The binder, a nanobody, covers a patch of its target built from a short strand, the loop that follows it and the faces of neighboring helices. The patch is mixed: exposed aromatic rings sit beside acidic and basic side chains and open strand backbone. The target is a glycosyltransferase family 32 protein from Morganellaceae. Every structure and binding outcome here was computed, not measured in a laboratory.

Target sequence: MLQMNCFRDYLMHVIPKKIHYVWVGNKPKPQFVMDYIATWKKHLPDYEIIEWDNKKFEIINNKYAKEAFDNEQWAFVSDYIRLYALYHEGGIYLDTDVEITNSFDRFLNLEFF

Starting nanobody sequence: QVQLQESGGGSVQAGGSLRLSCVASGSTSSIWILDWYRQAPGKQRELVAGITNDGRTNYGDFVKGRFTISRDNAKNTVYLQMDSLKPEDTAVYYCAAVPRGSAGGGPAYWGHGTQVTVSS

The two are predicted to dock like this:
């Protein structure tokens, strides 16, 4: 039955190999955040890592999200960008407090701290 | 919904030491980083030190090994040990909290500040 093979192939192509993260606002990345991102590169080398910074956020051009940005409601802005990125580009989203500890896995979840 | 309360500020002579404390209350499980900032009169607020819930630290360049940040997660308390104090360290010191997922926006919660005065 081709349906089983088509389903497996569909799942393998449904999630693009993109890692989105958000860094909006004015605080520079501390070294430990850059170290966390380095673990993503090490253990998921096939993934494109996409930073959503202030400049990339401006391209979204949403009035409600822009008002939140101007009022420094950073958690809301980050949540909005997360939904936007996943909806329009697919992939996965990682918060910058996430360390990836193995190269893994059907049963190994990303380590959350 | 996080409240931060600093203590331990005061006056010391140059070369002296102070230990600041900050107790966090409320939704403390949402906190990723606890920071100390300072602001001297007429200057912008600047990062002194920060520490993650798993103990990773970051210091402002001006600290140059004189200050040590530490954290007691069981007590929801962050400490700043300040040694070799100089008159230019005189400022109001603020405790601040960065919630999980807050990205580059920095702290969402701030304490009221504690005065540190270093006399020559």
């Amino acid at each position: 039955m081709l349906q089983m093979n088509c389903f497996r192939d569909y799942l393998m192509h449904v999630i693009p190999k993109k890692i989105h993260y958000v860094w909006v606002g004015n605080k520079p990345k501390p070294q430990f955040v850059m170290d966390y991102i380095a673990t993503w590169k090490k253990h998921l080398p096939d993934y494109e890592i996409i930073e959503w910074d202030n400049k990339k956020f401006e391209i979204i051009n949403n009035k409600y999200a822009k008002e939140a940005f101007d009022n420094e409601q950073w958690a809301f802005v980050s949540d909005y960008i997360r939904l936007y990125a996943l909806y329009h580009e697919g992939g996965i989203y990682l918060d910058t407090d996430v360390e990836i500890t193995n190269s893994f896995d059907r049963f190994l979840n990303l380590e959350f701290f | 919904q996080v409240q931060l309360q600093e203590s331990g500020g005061g006056s010391v002579q140059a070369g002296g030491s102070l230990r600041l404390s900050c107790v966090a209350s409320g939704s403390t499980s949402s906190i990723w980083i606890l920071d100390w900032y300072r602001q001297a009169p007429g200057k912008q607020r600047e990062l002194v030190a920060g520490i993650t819930n798993d103990g990773r630290t970051n210091y402002g360049d001006f600290v140059k090994g004189r200050f040590t940040i530490s954290r007691d997660n069981a007590k929801n308390t962050v400490y700043l040990q300040m040694d070799s104090l100089k008159p230019e360290d005189t400022a109001v010191y603020y405790c601040a909290a960065v919630p999980r997922g807050s990205a580059g926006g920095g702290p969402a919660y701030w304490g009221h500040g504690t005065q540190v005065t270093v006399s020559s």

Residues are numbered sequentially along each chain. In the starting model, the nanobody's first loop (CDR1) placed Trp32 and Ile33 against the target's Phe32, while Asp35 formed a salt bridge with the target's Lys27. In CDR2, Arg56 paired with the target's Glu99, and Asn58 lay on Pro30 and Phe32. In CDR3, Arg100 paired with the target's Asp97, and the backbones of Gly104 and Gly105 hydrogen-bonded along the target's strand edge near Val24. This design was the first baseline; each trial tested one or more replacements in the baseline of the moment.

### Trial 1: positions 35 and 100

So here was the deal with the variant carrying asparagine in place of Asp35 and phenylalanine in place of Arg100: it was predicted to bind the target worse. Asp35 (CDR1) had paired with the target's Lys27, and Arg100 (CDR3) with its Asp97. Neither new side chain was placed reliably. Both replacements removed a charge, so lost salt bridges probably contributed, though the two effects can't be separated. The baseline stayed.

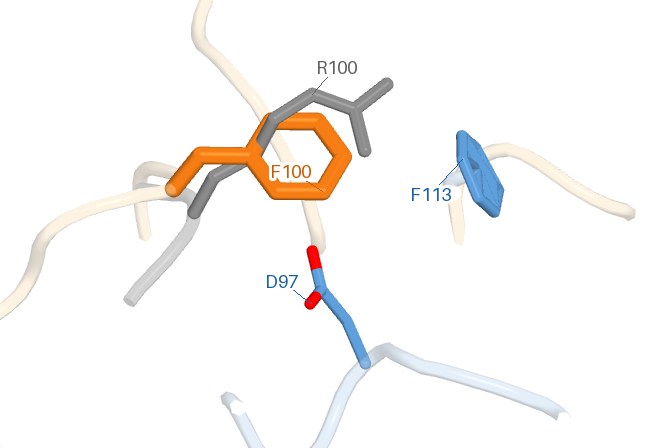
Phenylalanine (orange) in place of the binder's Arg100 (gray), laid onto the earlier design's pose, with the target's Asp97 and Phe113 in blue. The close-ups each come from a single predicted structure, whose polar contacts are dashed; a bond that most other predictions lack is treated as absent in the text.

### Trial 2: positions 33, 58 and 104

The variant with leucine in place of Ile33, aspartate in place of Asn58 and serine in place of Gly104 bound the target better, probably. Leu33 (CDR1) still lay on the target's Phe32, and Asp58 (CDR2) still covered Pro30 and Phe32. Ser104 (CDR3) only grazed the strand from Val22 to Val24, where Gly104 had made backbone hydrogen bonds. Asp54's hydrogen bond to the target's Tyr36 also disappeared. The contacts don't explain the gain, but all three replacements entered the baseline.

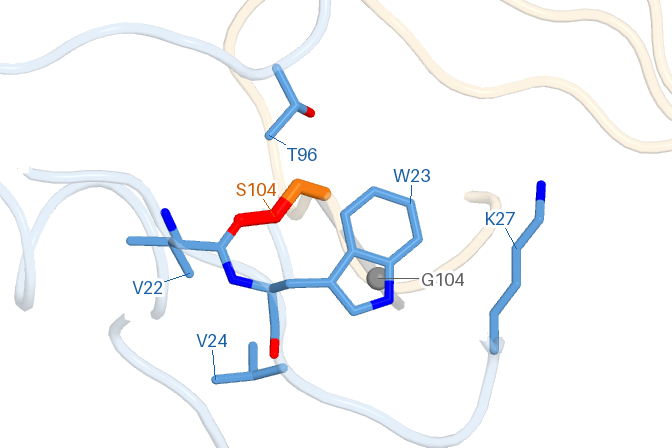
Serine in place of the binder's Gly104, near the target's Val22, Trp23, Val24, Lys27 and Thr96.

### Trial 3: position 32

Introduced into the baseline, asparagine in place of Trp32 was predicted to loosen binding to the target greatly. Trp32, in CDR1, had rested on the target's Phe32 and Asp97. Asparagine's position was uncertain, but it is smaller, polar and not aromatic, so it likely gave up much of the cover over Phe32. As the only replacement, it ties the loss to this position. The baseline was unchanged.

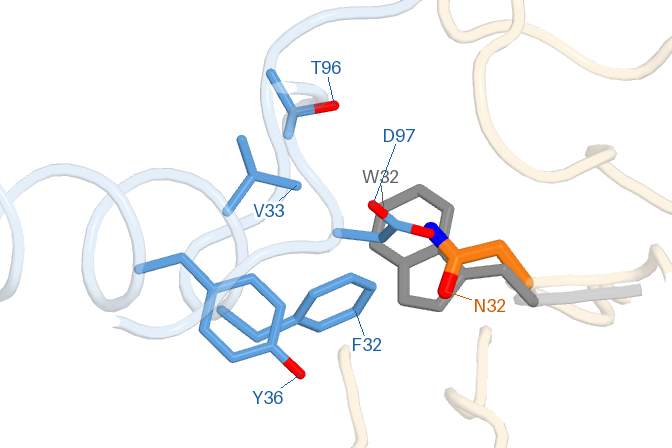
Asparagine in place of the binder's Trp32, laid onto the earlier design's pose, near the target's Phe32, Val33, Tyr36, Thr96 and Asp97.

### Trial 4: positions 32, 100 and 104

In terms of binding, the combination of asparagine in place of Trp32, lysine in place of Arg100 and phenylalanine in place of Ser104 was predicted to be a large step backward from the baseline. Trp32 again gave up its place on Phe32 and Asp97. Arg100 and Ser104 had made only light contact, with Asp97 and the Val22–Val24 strand respectively, and no new side chain was modelled with confidence. Losing the tryptophan may account for much of this, but the other two can't be judged separately. The baseline stood.

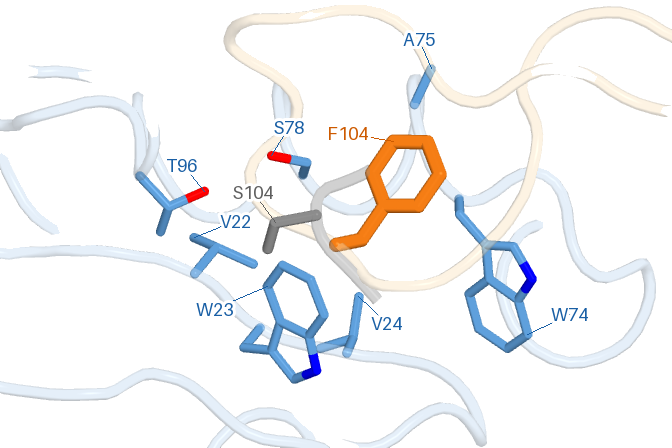
Phenylalanine in place of the binder's Ser104, near the target's Val22, Trp23, Val24, Trp74, Ala75, Ser78 and Thr96.

### Trial 5: position 57

The model said that glycine in place of Thr57 weakened the interface with the target. Thr57, in CDR2, had touched Phe32 only lightly, and the model gave no dependable picture of the altered loop. Glycine has no side chain to offer that ring and makes a loop more flexible, either of which might explain the loss. The replacement was not kept.

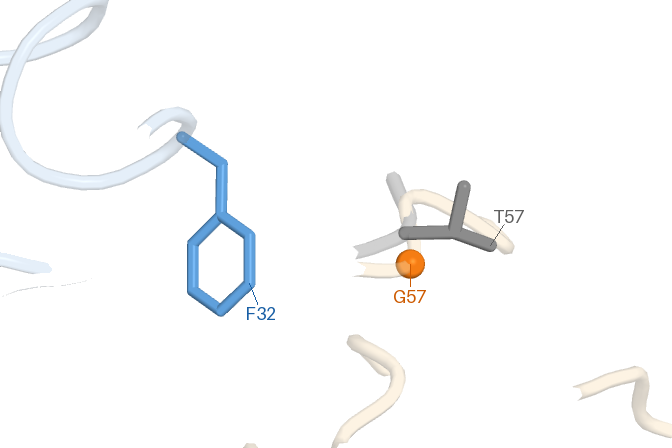
Glycine in place of the binder's Thr57, near the target's Phe32.

### Trial 6: positions 33, 104 and 106

For the variant with threonine in place of Leu33, isoleucine in place of Ser104 and aspartate in place of Gly106, the predicted strength of binding shrank. Leu33 had covered the target's Phe32; Ser104 had brushed the strand, and Gly106 (CDR3) had sat lightly by Val24 and Trp74. The new contacts could not be resolved. Threonine is smaller and more polar than leucine, a plausible handicap against Phe32, but the trial doesn't isolate it. The baseline remained.

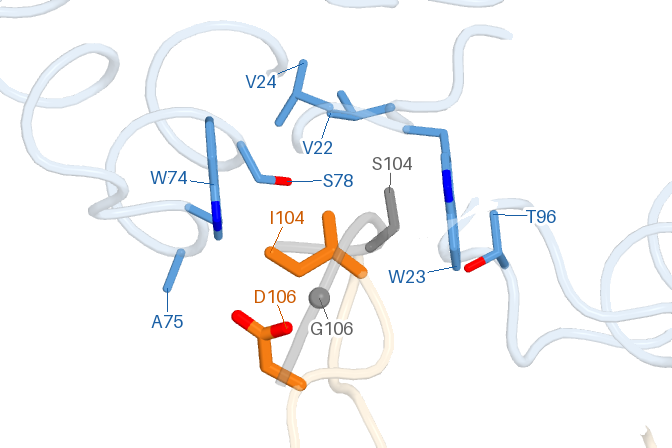
Isoleucine in place of Ser104 and aspartate in place of Gly106 on the binder, near the target's Val22, Trp23, Val24, Trp74, Ala75, Ser78 and Thr96.

### Trial 7: positions 104 and 108

So here was the deal with the variant carrying glycine in place of Ser104 and aspartate in place of Ala108: it was predicted to bind the target better. Gly104 touched Trp23 and Lys27 only lightly. Ala108, late in CDR3, had no steady contact, whereas Asp108 lay against Trp74 and Ala75 and hydrogen-bonded to their backbone. That polar contact, unavailable to alanine's side chain, may have helped, though the replacements were made together. Both joined the baseline.

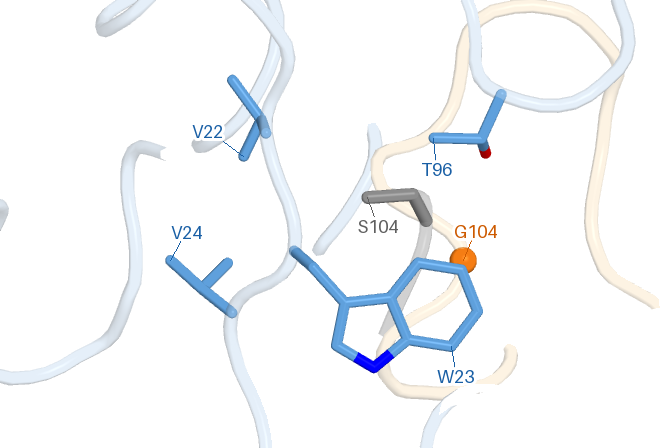
Glycine in place of the binder's Ser104, near the target's Val22, Trp23, Val24 and Thr96.

### Trial 8: position 103

The variant with valine in place of Ala103 bound the target far worse, probably. Ala103, in CDR3, had sat in light contact with Val22, Trp23, Val24, Trp74 and Ser78. Valine's placement was unclear. With so many neighbors, there may have been little room for a bulkier side chain. No other replacement was present to share the blame, and the baseline did not change.

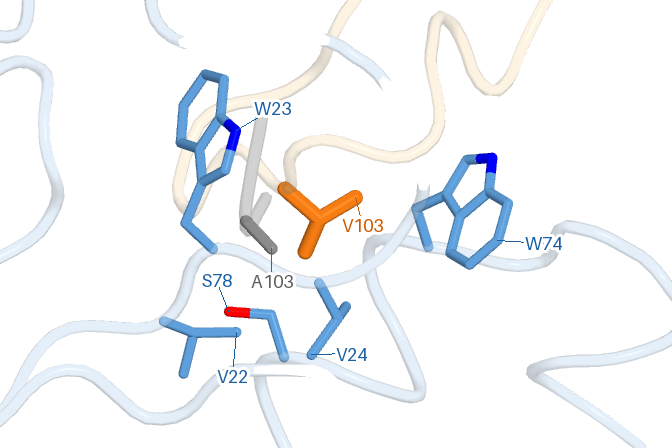
Valine in place of the binder's Ala103, near the target's Val22, Trp23, Val24, Trp74 and Ser78.

### Trial 9: positions 58, 104 and 105

Introduced into the baseline, valine in place of Asp58, leucine in place of Gly104 and valine in place of Gly105 were together predicted to loosen binding to the target greatly. Asp58 had lain on Pro30, Gly104 had skimmed Trp23 and Lys27, and Gly105 had made backbone hydrogen bonds with Asn26 and Lys27. None of the new contacts was clear. Added bulk at two adjacent glycines may have disturbed that backbone pairing, but the share of each replacement is unknown. The baseline held its place.

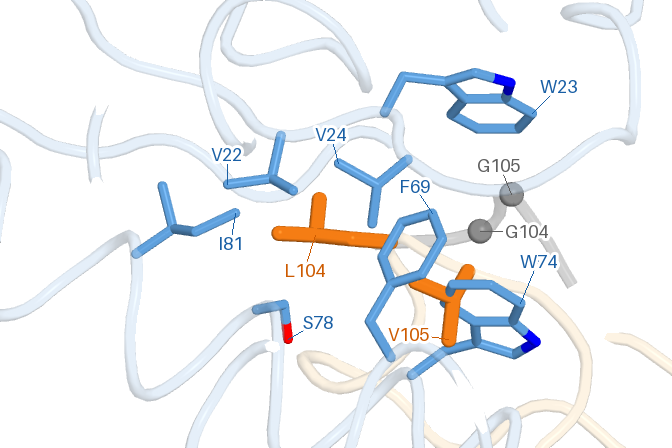
Leucine in place of Gly104 and valine in place of Gly105 on the binder, laid onto the earlier design's pose, near the target's Val22, Trp23, Val24, Phe69, Trp74, Ser78 and Ile81.

### Trial 10: position 106

In terms of binding, glutamine in place of Gly106 was predicted to be an improvement over the baseline. Gly106 had only skimmed Val24, Lys27 and Trp74; Gln106 lay firmly against Trp74, probably because its longer side chain could cover the ring. Elsewhere, Arg56 regained its salt bridge with Glu99, while Asp108 lost its hydrogen bond to Trp74's backbone. This single replacement became part of the baseline.

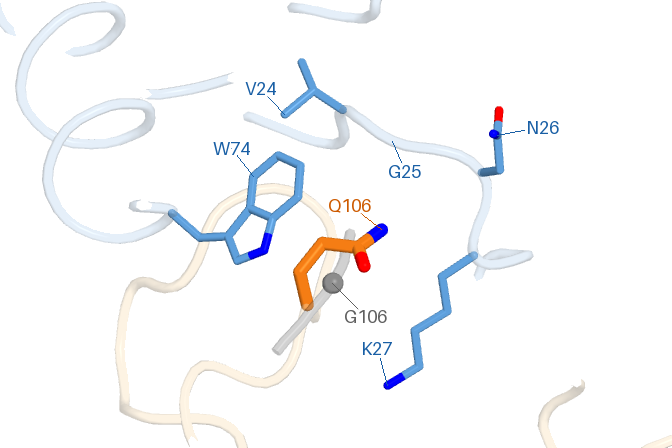
Glutamine in place of the binder's Gly106, near the target's Val24, Gly25, Asn26, Lys27 and Trp74.

### Trial 11: positions 102 and 104

The model said that arginine in place of Ser102 and isoleucine in place of Gly104 weakened the interface with the target. Yet contact appeared to grow: Arg102 (CDR3) lay on Ala75, where Ser102 had only brushed Trp74, and Ile104 covered Val22, Trp74 and Ser78, where glycine had touched lightly. Ala103 lost its packing on Trp74, and Asp58 its packing on Phe32. These mixed changes don't settle the cause. The baseline was retained.

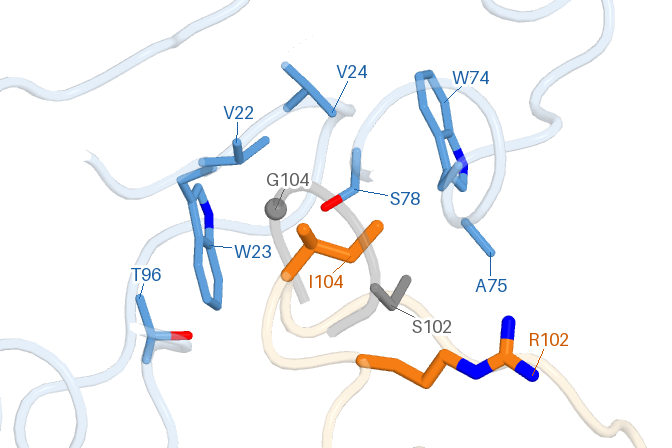
Arginine in place of Ser102 and isoleucine in place of Gly104 on the binder, near the target's Val22, Trp23, Val24, Trp74, Ala75, Ser78 and Thr96.

### Trial 12: positions 33 and 58

For the variant with phenylalanine in place of Leu33 and asparagine in place of Asp58, the predicted strength of binding shrank greatly. Phe33 kept the contact with Phe32 and added Lys27. Asn58 kept Pro30 but lost Phe32, where Asp58 had touched both. Nearby, Arg56 lost its salt bridge with Glu99 and its packing on Tyr36. Losing that charge pairing may have been costly, though which replacement caused it is unclear. Neither was adopted.

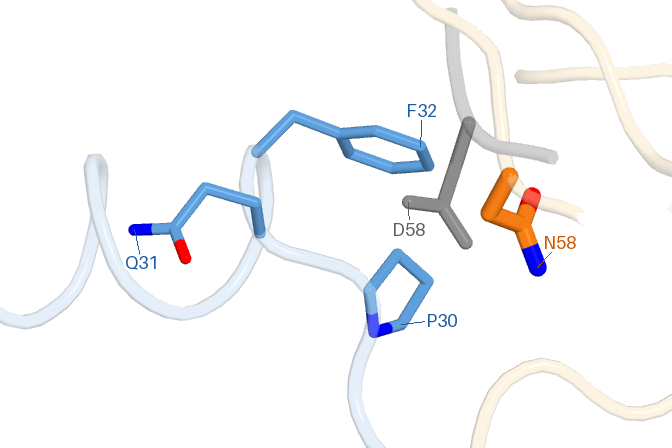
Asparagine in place of the binder's Asp58, near the target's Pro30, Gln31 and Phe32.

### Trial 13: positions 56, 58 and 108

So here was the deal with the variant carrying asparagine in place of Arg56, glutamate in place of Asp58 and asparagine in place of Asp108: it was predicted to bind the target worse. Arg56 (CDR2) had lain on Phe32 and Tyr36 and paired with Glu99. Asn56 kept Phe32 and hydrogen-bonded to Tyr36, but, being uncharged, could not replace the salt bridge, a likely part of the loss. Glu58 kept only Pro30, and Asn108 only a light touch on Trp74. The baseline stayed in place.

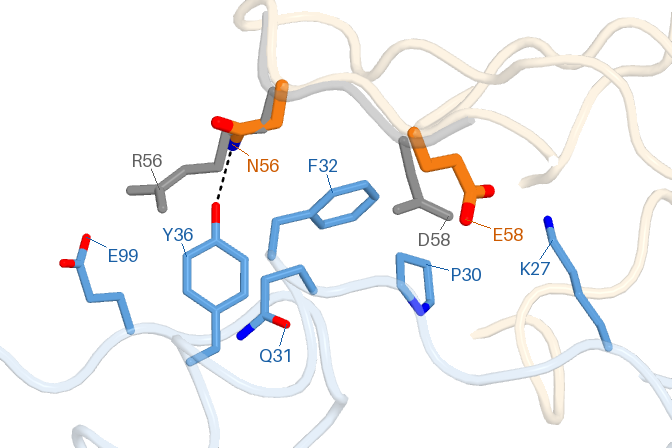
Asparagine in place of Arg56 and glutamate in place of Asp58 on the binder, near the target's Lys27, Pro30, Gln31, Phe32, Tyr36 and Glu99.

### Trial 14: positions 32 and 104

The variant with threonine in place of Trp32 and methionine in place of Gly104 bound the target far worse, probably. Trp32 had covered Phe32, Val33 and Asp97; Gly104 had lightly touched Val22, Trp23, Val24 and Lys27. Neither new side chain settled into a clear position. Threonine lacks tryptophan's broad aromatic surface, a likely handicap, but methionine's part is unresolved. The baseline was kept.

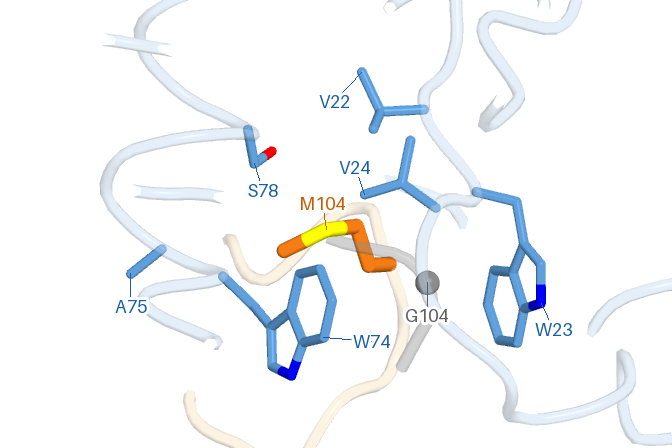
Methionine in place of the binder's Gly104, near the target's Val22, Trp23, Val24, Trp74, Ala75 and Ser78.

### Trial 15: positions 34 and 104

Introduced into the baseline, methionine in place of Leu34 and serine in place of Gly104 were together predicted to tighten binding to the target. Position 34, in CDR1, had no steady target contact before or after. Ser104 now lay on Trp23 and hydrogen-bonded to Val24's backbone, a polar contact that glycine has no side chain to make and a plausible source of the gain. Asp58 also hydrogen-bonded to Gln31's backbone, although Asp54 came near the like-charged Glu99. Both replacements were carried forward.

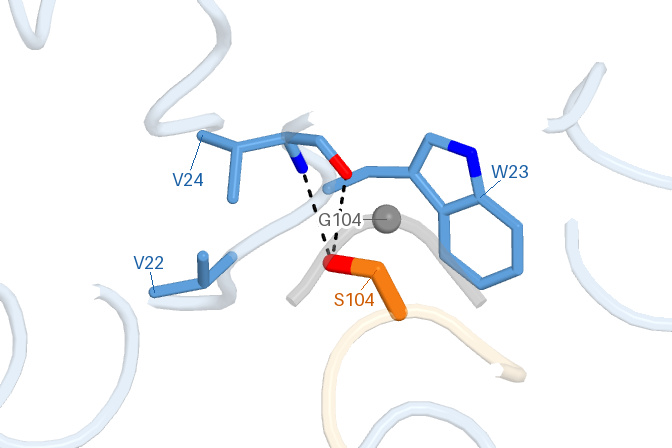
Serine in place of the binder's Gly104, near the target's Val22, Trp23 and Val24.

### Trial 16: positions 50, 101 and 105

In terms of binding, arginine in place of Gly50, asparagine in place of Gly101 and aspartate in place of Gly105 were together predicted to be a large step backward from the baseline. Gly50 (CDR2) had lightly touched Phe32, while Gly101 and Gly105 (CDR3) had made backbone hydrogen bonds to Asp97 and Lys27. The new arrangement was not modelled reliably. Side chains at these glycines may have disturbed the backbone contacts, but no single replacement can be blamed. The baseline was left as it was.

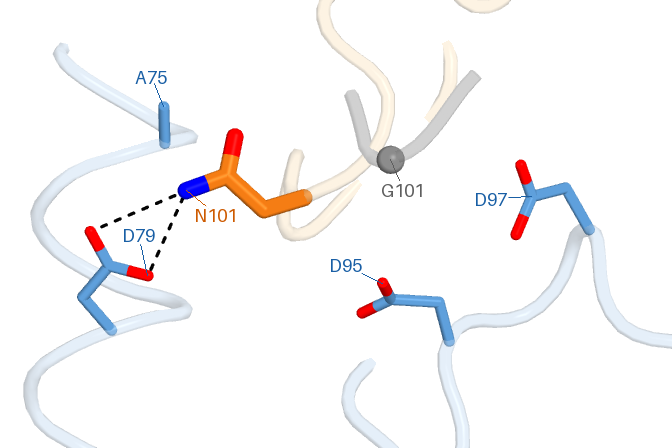
Asparagine in place of the binder's Gly101, near the target's Ala75, Asp79, Asp95 and Asp97.

### The final design

The overall best was the design from Trial 15, predicted to bind far better than the starting nanobody, with moderate confidence in its modelled interface. It differs from the start by Leu33, Met34, Asp58, Ser104, Gln106 and Asp108.

Final nanobody sequence: QVQLQESGGGSVQAGGSLRLSCVASGSTSSIWLMDWYRQAPGKQRELVAGITNDGRTDYGDFVKGRFTISRDNAKNTVYLQMDSLKPEDTAVYYCAAVPRGSASGQPDYWGHGTQVTVSS

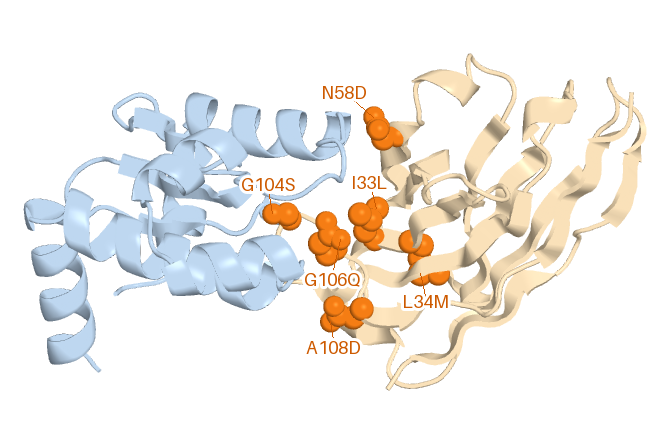
The whole final complex, with the target in pale blue, the binder in pale orange and the side chains that differ from the start as orange spheres.

### What this target wants from a binder

The predictions favor a broad aromatic side chain at position 32, over the target's Phe32; asparagine alone there was costly, and threonine fared badly in company. Leucine suits position 33, while threonine and phenylalanine appeared only in losing combinations. Position 57 favors threonine over glycine.

Charge should match the target's. Asp35 faces Lys27, and Arg56 faces Glu99; uncharged replacements at both lost ground, though never tested alone. Asp58 is the best-supported choice beside Pro30 and Phe32, since valine, asparagine and glutamate all came in weaker combinations.

Along the strand edge, CDR3 should stay slim. Ala103 is favored over valine, and position 104 accepted glycine or serine, whereas phenylalanine, isoleucine, leucine and methionine all accompanied losses. Glycines 101 and 105 are best left alone, with the caution that their replacements were always grouped. Next to Trp74, glutamine at 106 has the clearest support, having improved the prediction by itself. Asp108 is a reasonable but less certain partner, as its contacts shifted between models.

What to avoid, then, is trimming the aromatic cover over Phe32, neutralizing the paired charges, or crowding the strand edge with bulk.